The surface this nanobody covers is a stretch of β-strands and loops on a gamma-butyrobetaine hydroxylase-like N-terminal domain-containing protein from the Bacteroidota/Chlorobiota group. A lysine-rich strand offers its backbone for pairing, and a hydrophobic patch lies beside it.

Target sequence: MLQLIKLKKSGEQDLTLFWNDGVETKISFQRLRDECPCAECKGETVLFESTEPKKKSPETPGIYELRQVEVVGNYSIQPIWGDGHNSGLYSWEYLRKISTHSAKS

Starting nanobody: EVQLVESGGGLVQPGGSLRLSCAASGFTFSNLVMSWVRQAPGKGLEWVADIFQGGGKKYYVDSVKGRFTISRDNAKKSLYLQMNSLRAEDTAVYYCARNGIYIFGKIAFVHRGQGTLVTVSS

A model of the two together, with the target as the first chain:
Amino acid sequence: MLQLIKLKKSGEQDLTLFWNDGVETKISFQRLRDECPCAECKGETVLFESTEPKKKSPETPGIYELRQVEVVGNYSIQPIWGDGHNSGLYSWEYLRKISTHSAKS
Amino acid sequence: EVQLVESGGGLVQPGGSLRLSCAASGFTFSNLVMSWVRQAPGKGLEWVADIFQGGGKKYYVDSVKGRFTISRDNAKKSLYLQMNSLRAEDTAVYYCARNGIYIFGKIAFVHRGQGTLVTVSS
Repeated sequence: MLQLIKLKKSGEQDLTLFWNDGVETKISFQRLRDECPCAECKGETVLFESTEPKKKSPETPGIYELRQVEVVGNYSIQPIWGDGHNSGLYSWEYLRKISTHSAKS
Repeated sequence: EVQLVESGGGLVQPGGSLRLSCAASGFTFSNLVMSWVRQAPGKGLEWVADIFQGGGKKYYVDSVKGRFTISRDNAKKSLYLQMNSLRAEDTAVYYCARNGIYIFGKIAFVHRGQGTLVTVSS
């Protein structure tokens, strides 16, 4: 059963994730934001009406600024971004999938 | 019913040693990463150490490295913390914890027991 143990800032724009199987992974703030799984960012076809993913602009103030991270229900995280976006819930499995294995020395 | 019961706390002089124990019940102890966390007077919870399921992989907060040793006995469903070279700043209530999630150095989620008090004083 995959579970996140720790989340640390590891560079100016990066996170290091520590998992319960001993693996370490990394993800940039940009990739984390670009892979936001919420309906607004991924789009959802509930009705045929303007539910396509919103286009993100790198010029949007604070779009890649990670202000806070909350844990939800002990199975996901909810990042809070500088542009006010906070609707993405990243499950442990999803977060592991979008992050990359860190080289260990 | 999940239970974690800590014991072994007490009053000790600086430089002394204590061994904390935790008895776990109501879950499959061997399947989980286990932790010790502590709360000093007037402060929030602080992560101290983790031990992985097989007992081979361990992590410590920098302030206790070389002084504290976490261990586990999966057959007895027990978690231990050997604390050596104790300092006044180690004074805290110590908690056995499961399912710990630590975000930017803070405890964001944890299941813990009622704790055992360690006082390091002259």

Numbering is sequential along each chain. In the starting design, CDR3 pairs with the target's backbone at Ile5 and Leu7 and covers the patch formed by target Leu7, Leu15, Val69, Val71 and Trp92. CDR1 and CDR2 meet the target's turn from Asn20 to Gly22. All structures and outcomes here are computed predictions, plausible but unverified by measurement. Each trial modifies the reference, meaning the best design so far, and is compared with it.

Trial 1 makes two CDR3 substitutions, Y102N and F104V. Tyr102 pairs with the backbone of target Ile5 and Leu7 and rests against Ile5 and Lys6, while Phe104 pairs with target Leu7 and contacts Leu7, Lys8, Lys9, Leu15 and Val69. The predicted outcome is a less stable complex. The variant cannot be placed reliably on the target. Valine may be too small to replace the ring, though either change could be responsible.

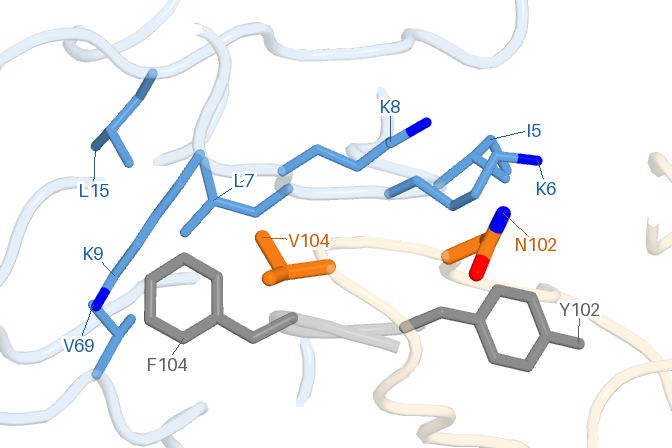
Y102N and F104V are overlaid on the earlier pose near target Ile5, Leu7 and Val69, with old side chains gray, new ones orange and target residues blue. Only one of the repeated predictions is pictured each time, with dashes for its possible hydrogen bonds; a bond that most other predictions lack is treated as absent in the text.

Trial 2 is N99D, at a CDR3 asparagine that hydrogen-bonds to target Gln3. Relative to the reference, it strengthens the modelled association and is carried forward. Asp99 only grazes target Gln3, while binder Phe52 gains contact with target Ile5. The added charge or a small shift in seating may help, but the local contacts do not explain the gain.

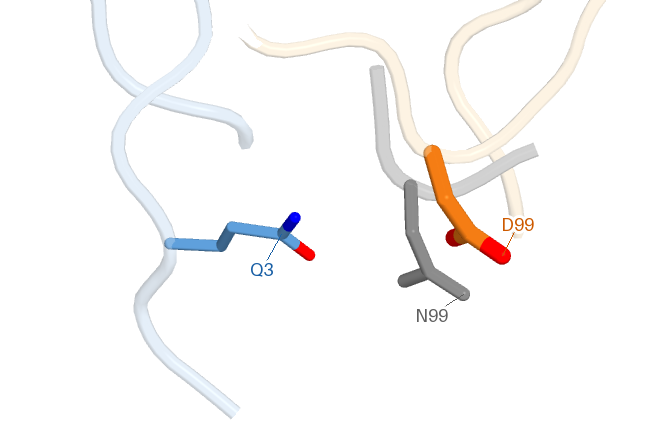
N99D is shown beside target Gln3.

Trial 3 combines I101P and F104L in CDR3. Ile101 leans on target Val71, and Phe104 lies between the target's paired strand and its Leu15 and Val69. In this binder, the pair sharply lowers predicted affinity. No dependable pose emerges. Proline restricts the backbone just before the pairing segment and may distort it, while leucine offers less surface than phenylalanine.

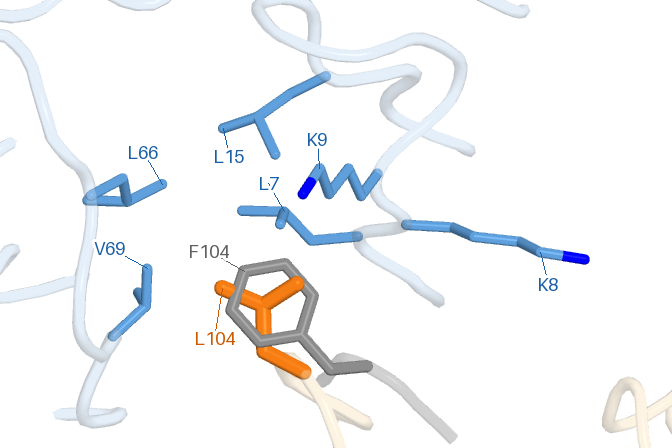
F104L is shown among target Leu7, Leu15, Leu66 and Val69.

Trial 4 joins K57R in CDR2 with the reversion D99N. Lys57 hydrogen-bonds to the backbone of target Gly22, and Asp99 lightly touches target Gln3. There is reason to expect weaker binding from this pair. Arg57 keeps the bond and packs against target Gly22, and Asn99 bonds to target Gln3 again. Elsewhere, binder Trp47 loses target Lys6, and binder Tyr59 loses both its packing with target Phe18 and its hydrogen bond to Glu24. Those losses may outweigh the local gains.

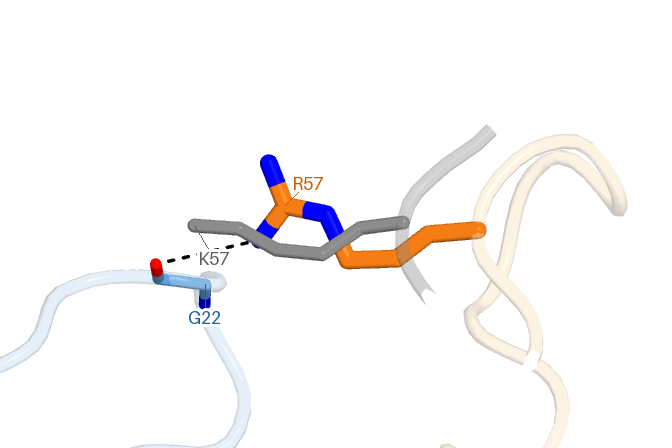
K57R is shown next to target Gly22.

Trial 5 makes F52I and Y102W. Phe52 in CDR2 covers target Ile5, Asn20 and Gly22, and Tyr102 lies over target Ile5 and Lys6. Benchmarked against the reference, the variant ranks lower for predicted binding. Ile52 just reaches target Asn20, Trp102 retains the backbone pairing but packs only against target Lys6, and binder Tyr59 again loses target Phe18 and Glu24. Thinner coverage around target Ile5 is a plausible cause.

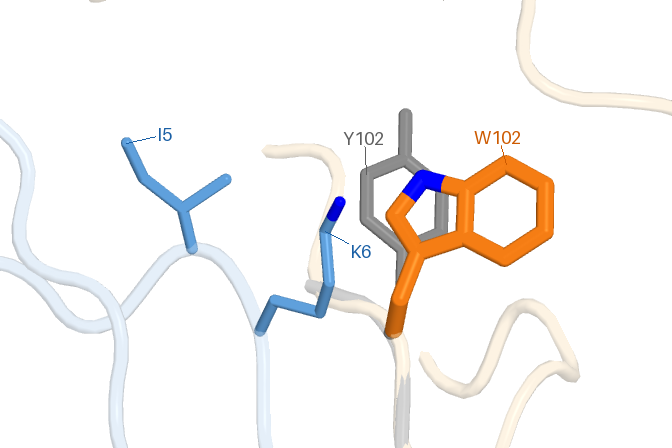
Y102W is shown with target Ile5 and Lys6.

Trial 6 pairs I101P with A108Y, changing two CDR3 residues that both contact target Val71. The computed outcome is a greatly destabilized complex. With no trustworthy pose, the new contacts are unknown. Proline is shared with trial 3, which casts suspicion on it, but a tyrosine could also crowd the space that alanine occupies.

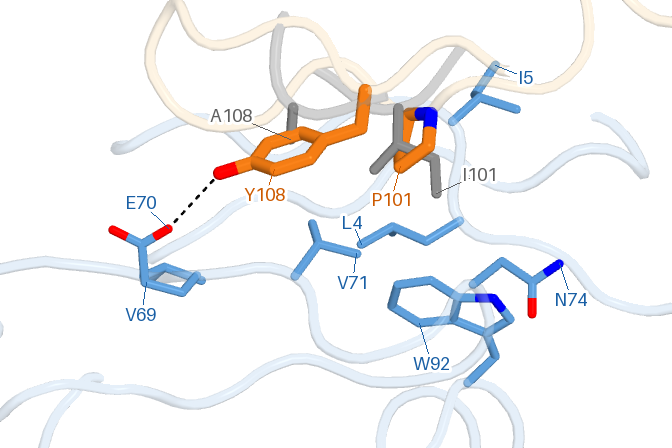
I101P and A108Y are shown near target Leu4, Val71, Asn74 and Trp92.

Trial 7 introduces Q53S and D99S. Gln53 in CDR2 hydrogen-bonds to the backbone of target Asn20, and Asp99 sits at the fringe of target Gln3. Relative to the reference, the predicted association is much weaker. The model finds no convincing placement. Serine may be too short to make the glutamine's bond, but that effect cannot be separated from the loss of the aspartate.

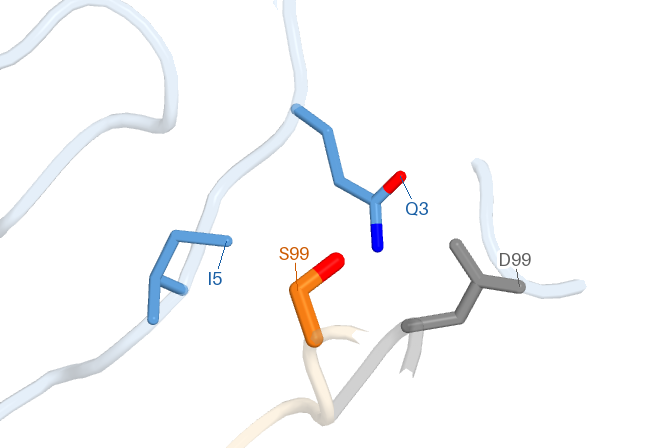
D99S is shown with target Gln3 and Ile5.

Trial 8 makes D99T and F109Y in CDR3, where Asp99 brushes target Gln3 and Phe109 brushes target Asn74. Together they lower the expected affinity by a wide margin. The bound arrangement is uncertain, and such light original contacts do not account for so large a loss. A branched threonine or an added hydroxyl might disturb the shape of the loop itself.

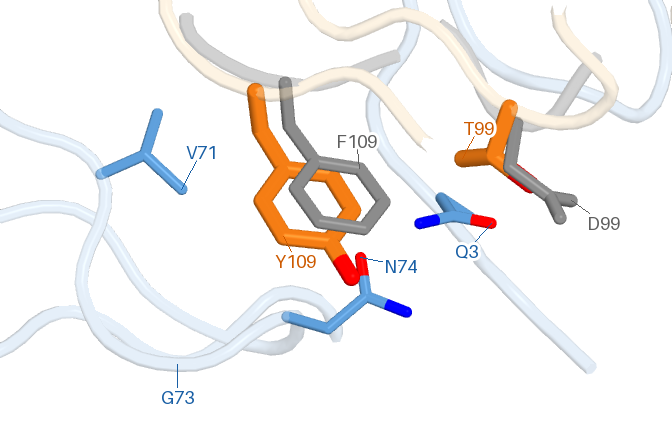
D99T and F109Y are shown near target Gln3, Val71 and Asn74.

Trial 9 brings in Y102Q and F104W. Both original residues pair with the target strand, Tyr102 covering target Ile5 and Lys6, and Phe104 reaching across to target Leu15 and Val69. There is reason to expect stronger binding, and both substitutions enter the reference. The backbone bonds persist, Gln102 packs against target Lys6, and Trp104 adds target Leu66 to the earlier contacts. The gain comes even though binder Asp50 loses its salt bridge to target Lys6, and binder Trp47 and Tyr59 lose their packing. Either the larger ring or the flexible polar side chain beside the lysine could be responsible.

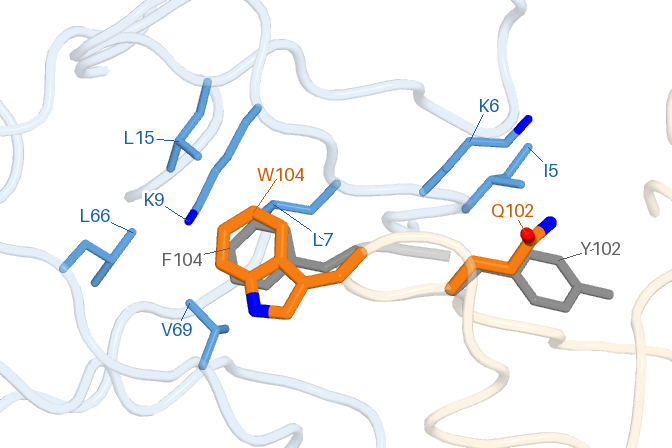
Y102Q and F104W are shown with target Ile5, Lys6, Leu7, Leu66 and Val69.

Trial 10 tests I101W alone. In the current reference, Ile101 nestles among target Leu4, Val71 and Trp92. Benchmarked against that design, the variant ranks far lower for computed binding. It has no reliable pose. Since tryptophan is also hydrophobic, the likely problem is size and shape, with the indole too bulky for a recess that accommodates isoleucine.

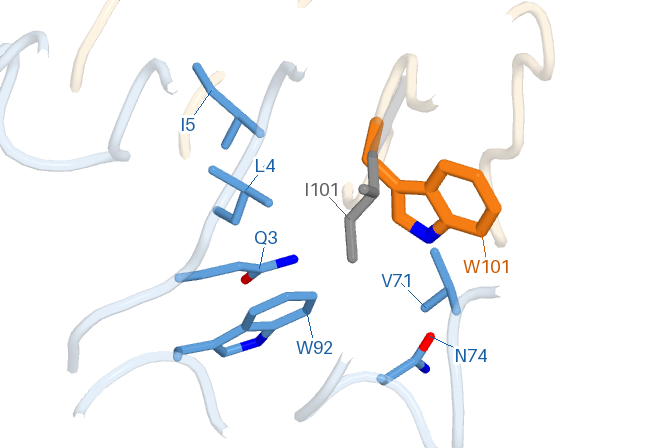
I101W is shown among target Leu4, Val71 and Trp92.

Trial 11 is the single reversion Q102Y, at the glutamine that pairs with the target strand and lies against its Lys6. The predicted outcome is a strongly destabilized complex. Tyr102 keeps the backbone bonds but packs against target Ile5 instead. Binder Asp50 regains its salt bridge, and binder Tyr59 recovers target Phe18 and Glu24. Glutamine is therefore preferred here, at least alongside binder Trp104, although the contacts do not show why.

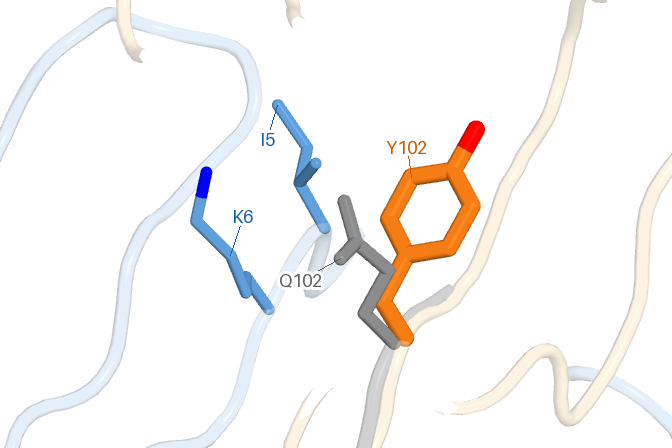
Q102Y is shown beside target Ile5 and Lys6.

Trial 12 combines V33L and W104I. Val33 in CDR1 touches target Ile5 and Asn20, while Trp104 spans target Leu7 to Lys9, Leu15, Leu66 and Val69. Relative to the reference, the pair weakens the modelled association. Leu33 retains only target Ile5. Ile104 keeps its backbone pairing, but its packing shrinks to target Leu7 and Lys9. An aliphatic side chain probably fills this site less well than a ring, though the CDR1 change may contribute.

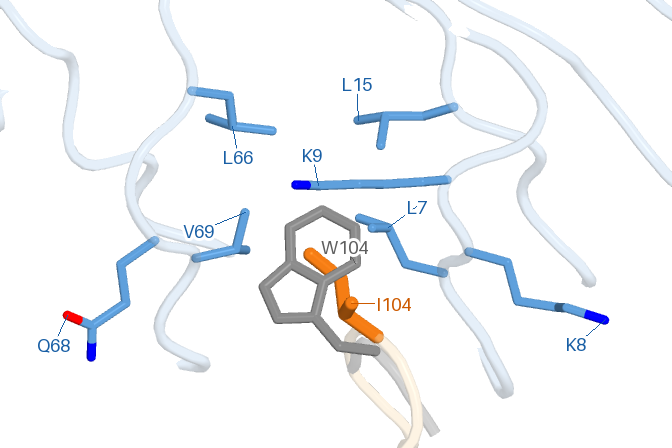
W104I is shown with target Leu7, Lys9, Leu15, Leu66 and Val69.

Trial 13 makes G100L and W104F in CDR3. Gly100 skims target Leu4 and Ile5, and Trp104 occupies the hydrophobic patch as far as target Leu66. The effect on this binder is higher predicted affinity, and both substitutions are kept. Leu100 still makes only glancing contact, and Phe104 gives up target Leu66 while holding the rest. No added contact explains the gain. Replacing glycine may steady the loop in its bound shape, but neither substitution is tested alone.

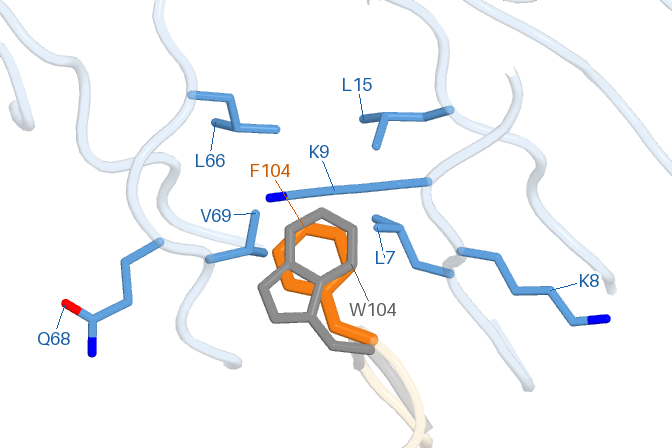
W104F is shown with target Leu7, Leu15, Leu66 and Val69.

Trial 14 tries D99N by itself, with Asp99 now lightly touching target Gln3 and Asn74. Binding is expected to be about the same, and the reference keeps aspartate. Asn99 hydrogen-bonds to target Gln3 and packs against it, to no evident benefit. The advantage of aspartate in trial 2 thus seems to depend on the surrounding loop.

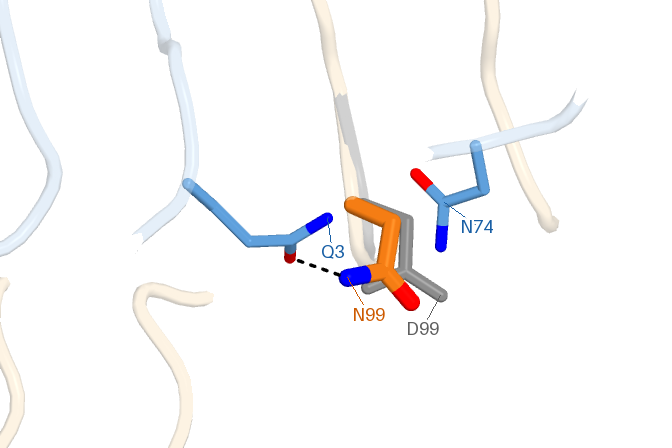
D99N is shown near target Gln3 and Asn74.

Trial 15 changes CDR2 with D50S and F52I. Asp50 scarcely contacts target Ile5, whereas Phe52 spreads over target Ile5, Phe18, Asn20 and Gly22. Benchmarked against the reference, the variant ranks far lower for predicted binding. Ser50 makes no lasting contact, and Ile52 only grazes target Asn20, as in trial 5. Loss of the flat ring is the likelier cause, although isoleucine is never tried here on its own.

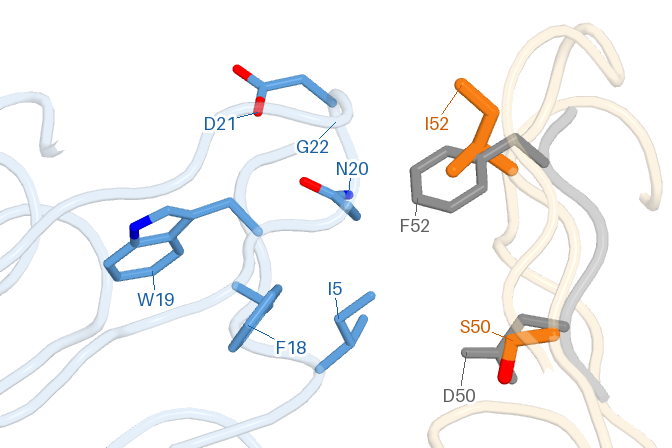
D50S and F52I are shown with target Ile5, Phe18, Asn20 and Gly22.

Trial 16 pairs L32Y with Q102Y. Leu32 in CDR1 has no consistent target contact, and Gln102 lies on the paired strand against target Lys6. The modelled outcome is a much less stable complex. Tyr32 also stays clear of the target, and Tyr102 keeps the glutamine's contacts, so the interface offers no obvious reason. The result agrees with trial 11, though an indirect effect from CDR1 remains possible.

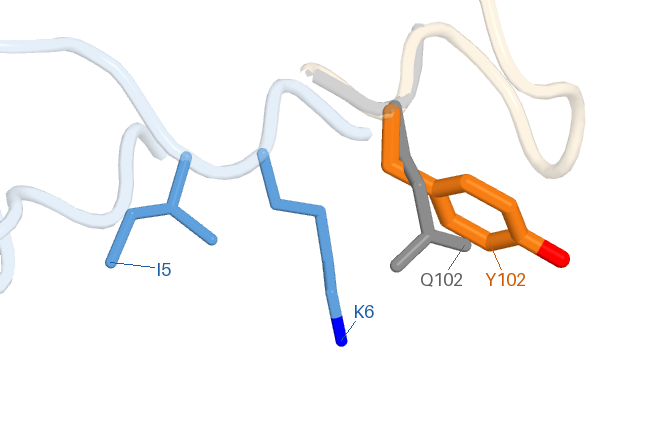
Q102Y is shown against target Ile5 and Lys6.

Trial 17 isolates D99S, at the aspartate bordering target Gln3 and Asn74. Relative to the reference, it weakens the predicted association. Ser99 makes the same faint contacts. Because neutral asparagine is tolerated in this background, lost charge alone is an unlikely explanation, and the similar shapes of aspartate and asparagine may support the loop better than serine does.

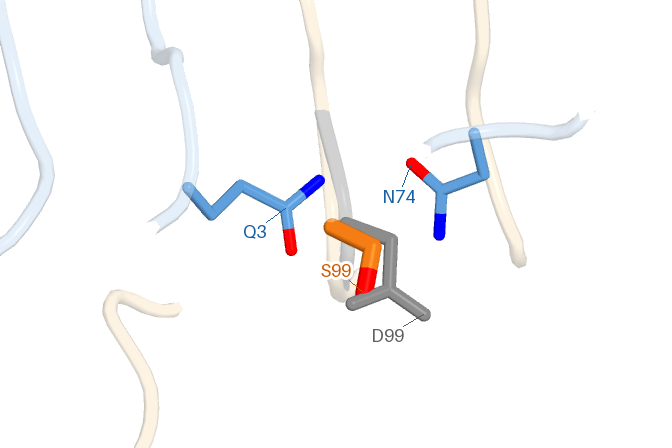
D99S is shown beside target Gln3 and Asn74.

Trial 18 makes F52W and Q102Y. Phe52 rests on target Ile5, Phe18, Asn20 and Gly22, and Gln102 on target Lys6. In this binder, the pair greatly lowers computed affinity. Trp52 makes only marginal contact with target Ile5, Trp19, Asn20 and Gly22, while Tyr102 preserves the pairing and the lysine contact. The larger ring appears to sit poorly, but the tyrosine could account for much of the loss.

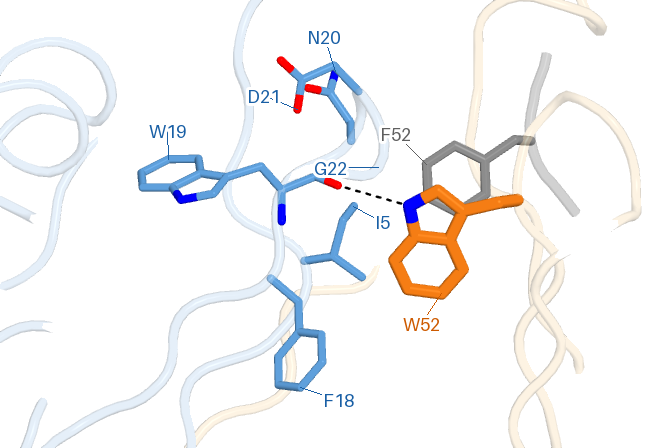
F52W is shown near target Ile5, Phe18, Trp19, Asn20 and Gly22.

The best design overall is the one from trial 13: EVQLVESGGGLVQPGGSLRLSCAASGFTFSNLVMSWVRQAPGKGLEWVADIFQGGGKKYYVDSVKGRFTISRDNAKKSLYLQMNSLRAEDTAVYYCARDLIQIFGKIAFVHRGQGTLVTVSS

It differs from the start by N99D, G100L and Y102Q, with position 104 back at phenylalanine. It ranks far above the start for predicted binding, and its interface is modelled with confidence.

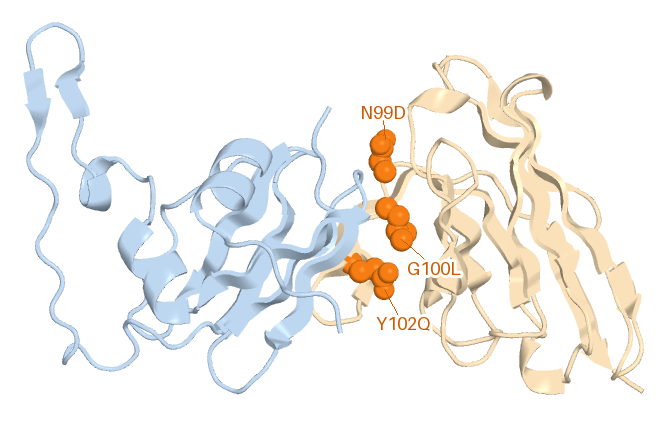
The whole final complex is shown with the target pale blue, the binder pale orange and the side chains that differ from the start as orange spheres.

The predictions favor a binder whose CDR3 pairs, through the backbone at positions 102 and 104, with target Ile5 and Leu7, and whose side chains cover the neighboring hydrophobic patch. Binder position 101 suits isoleucine, set among target Leu4, Val71 and Trp92. Binder Ile103, never varied, covers target Leu7, Val69 and Val71, with the binder's small Ala108 also against that last valine. Position 104 does best with an aromatic ring, either phenylalanine or tryptophan, and position 102 with glutamine beside target Lys6. At the edge of the interface, the favored binder residues are aspartate or asparagine at 99 and, on the evidence of one paired change, leucine at 100. Outside CDR3, binder Phe52 and Val33 cover target Ile5 and the turn at Asn20.

The clearest things to avoid in the binder, each tested singly, are tryptophan at 101, tyrosine in place of glutamine at 102, and serine at 99. Paired substitutions also argue, less firmly, against proline at 101, aliphatic residues at 104, and isoleucine or tryptophan at 52. A hydrogen bond to target Gln3 or a salt bridge to target Lys6 does not by itself signal better predicted binding, so the strand pairing and well-fitted side chains around it deserve priority.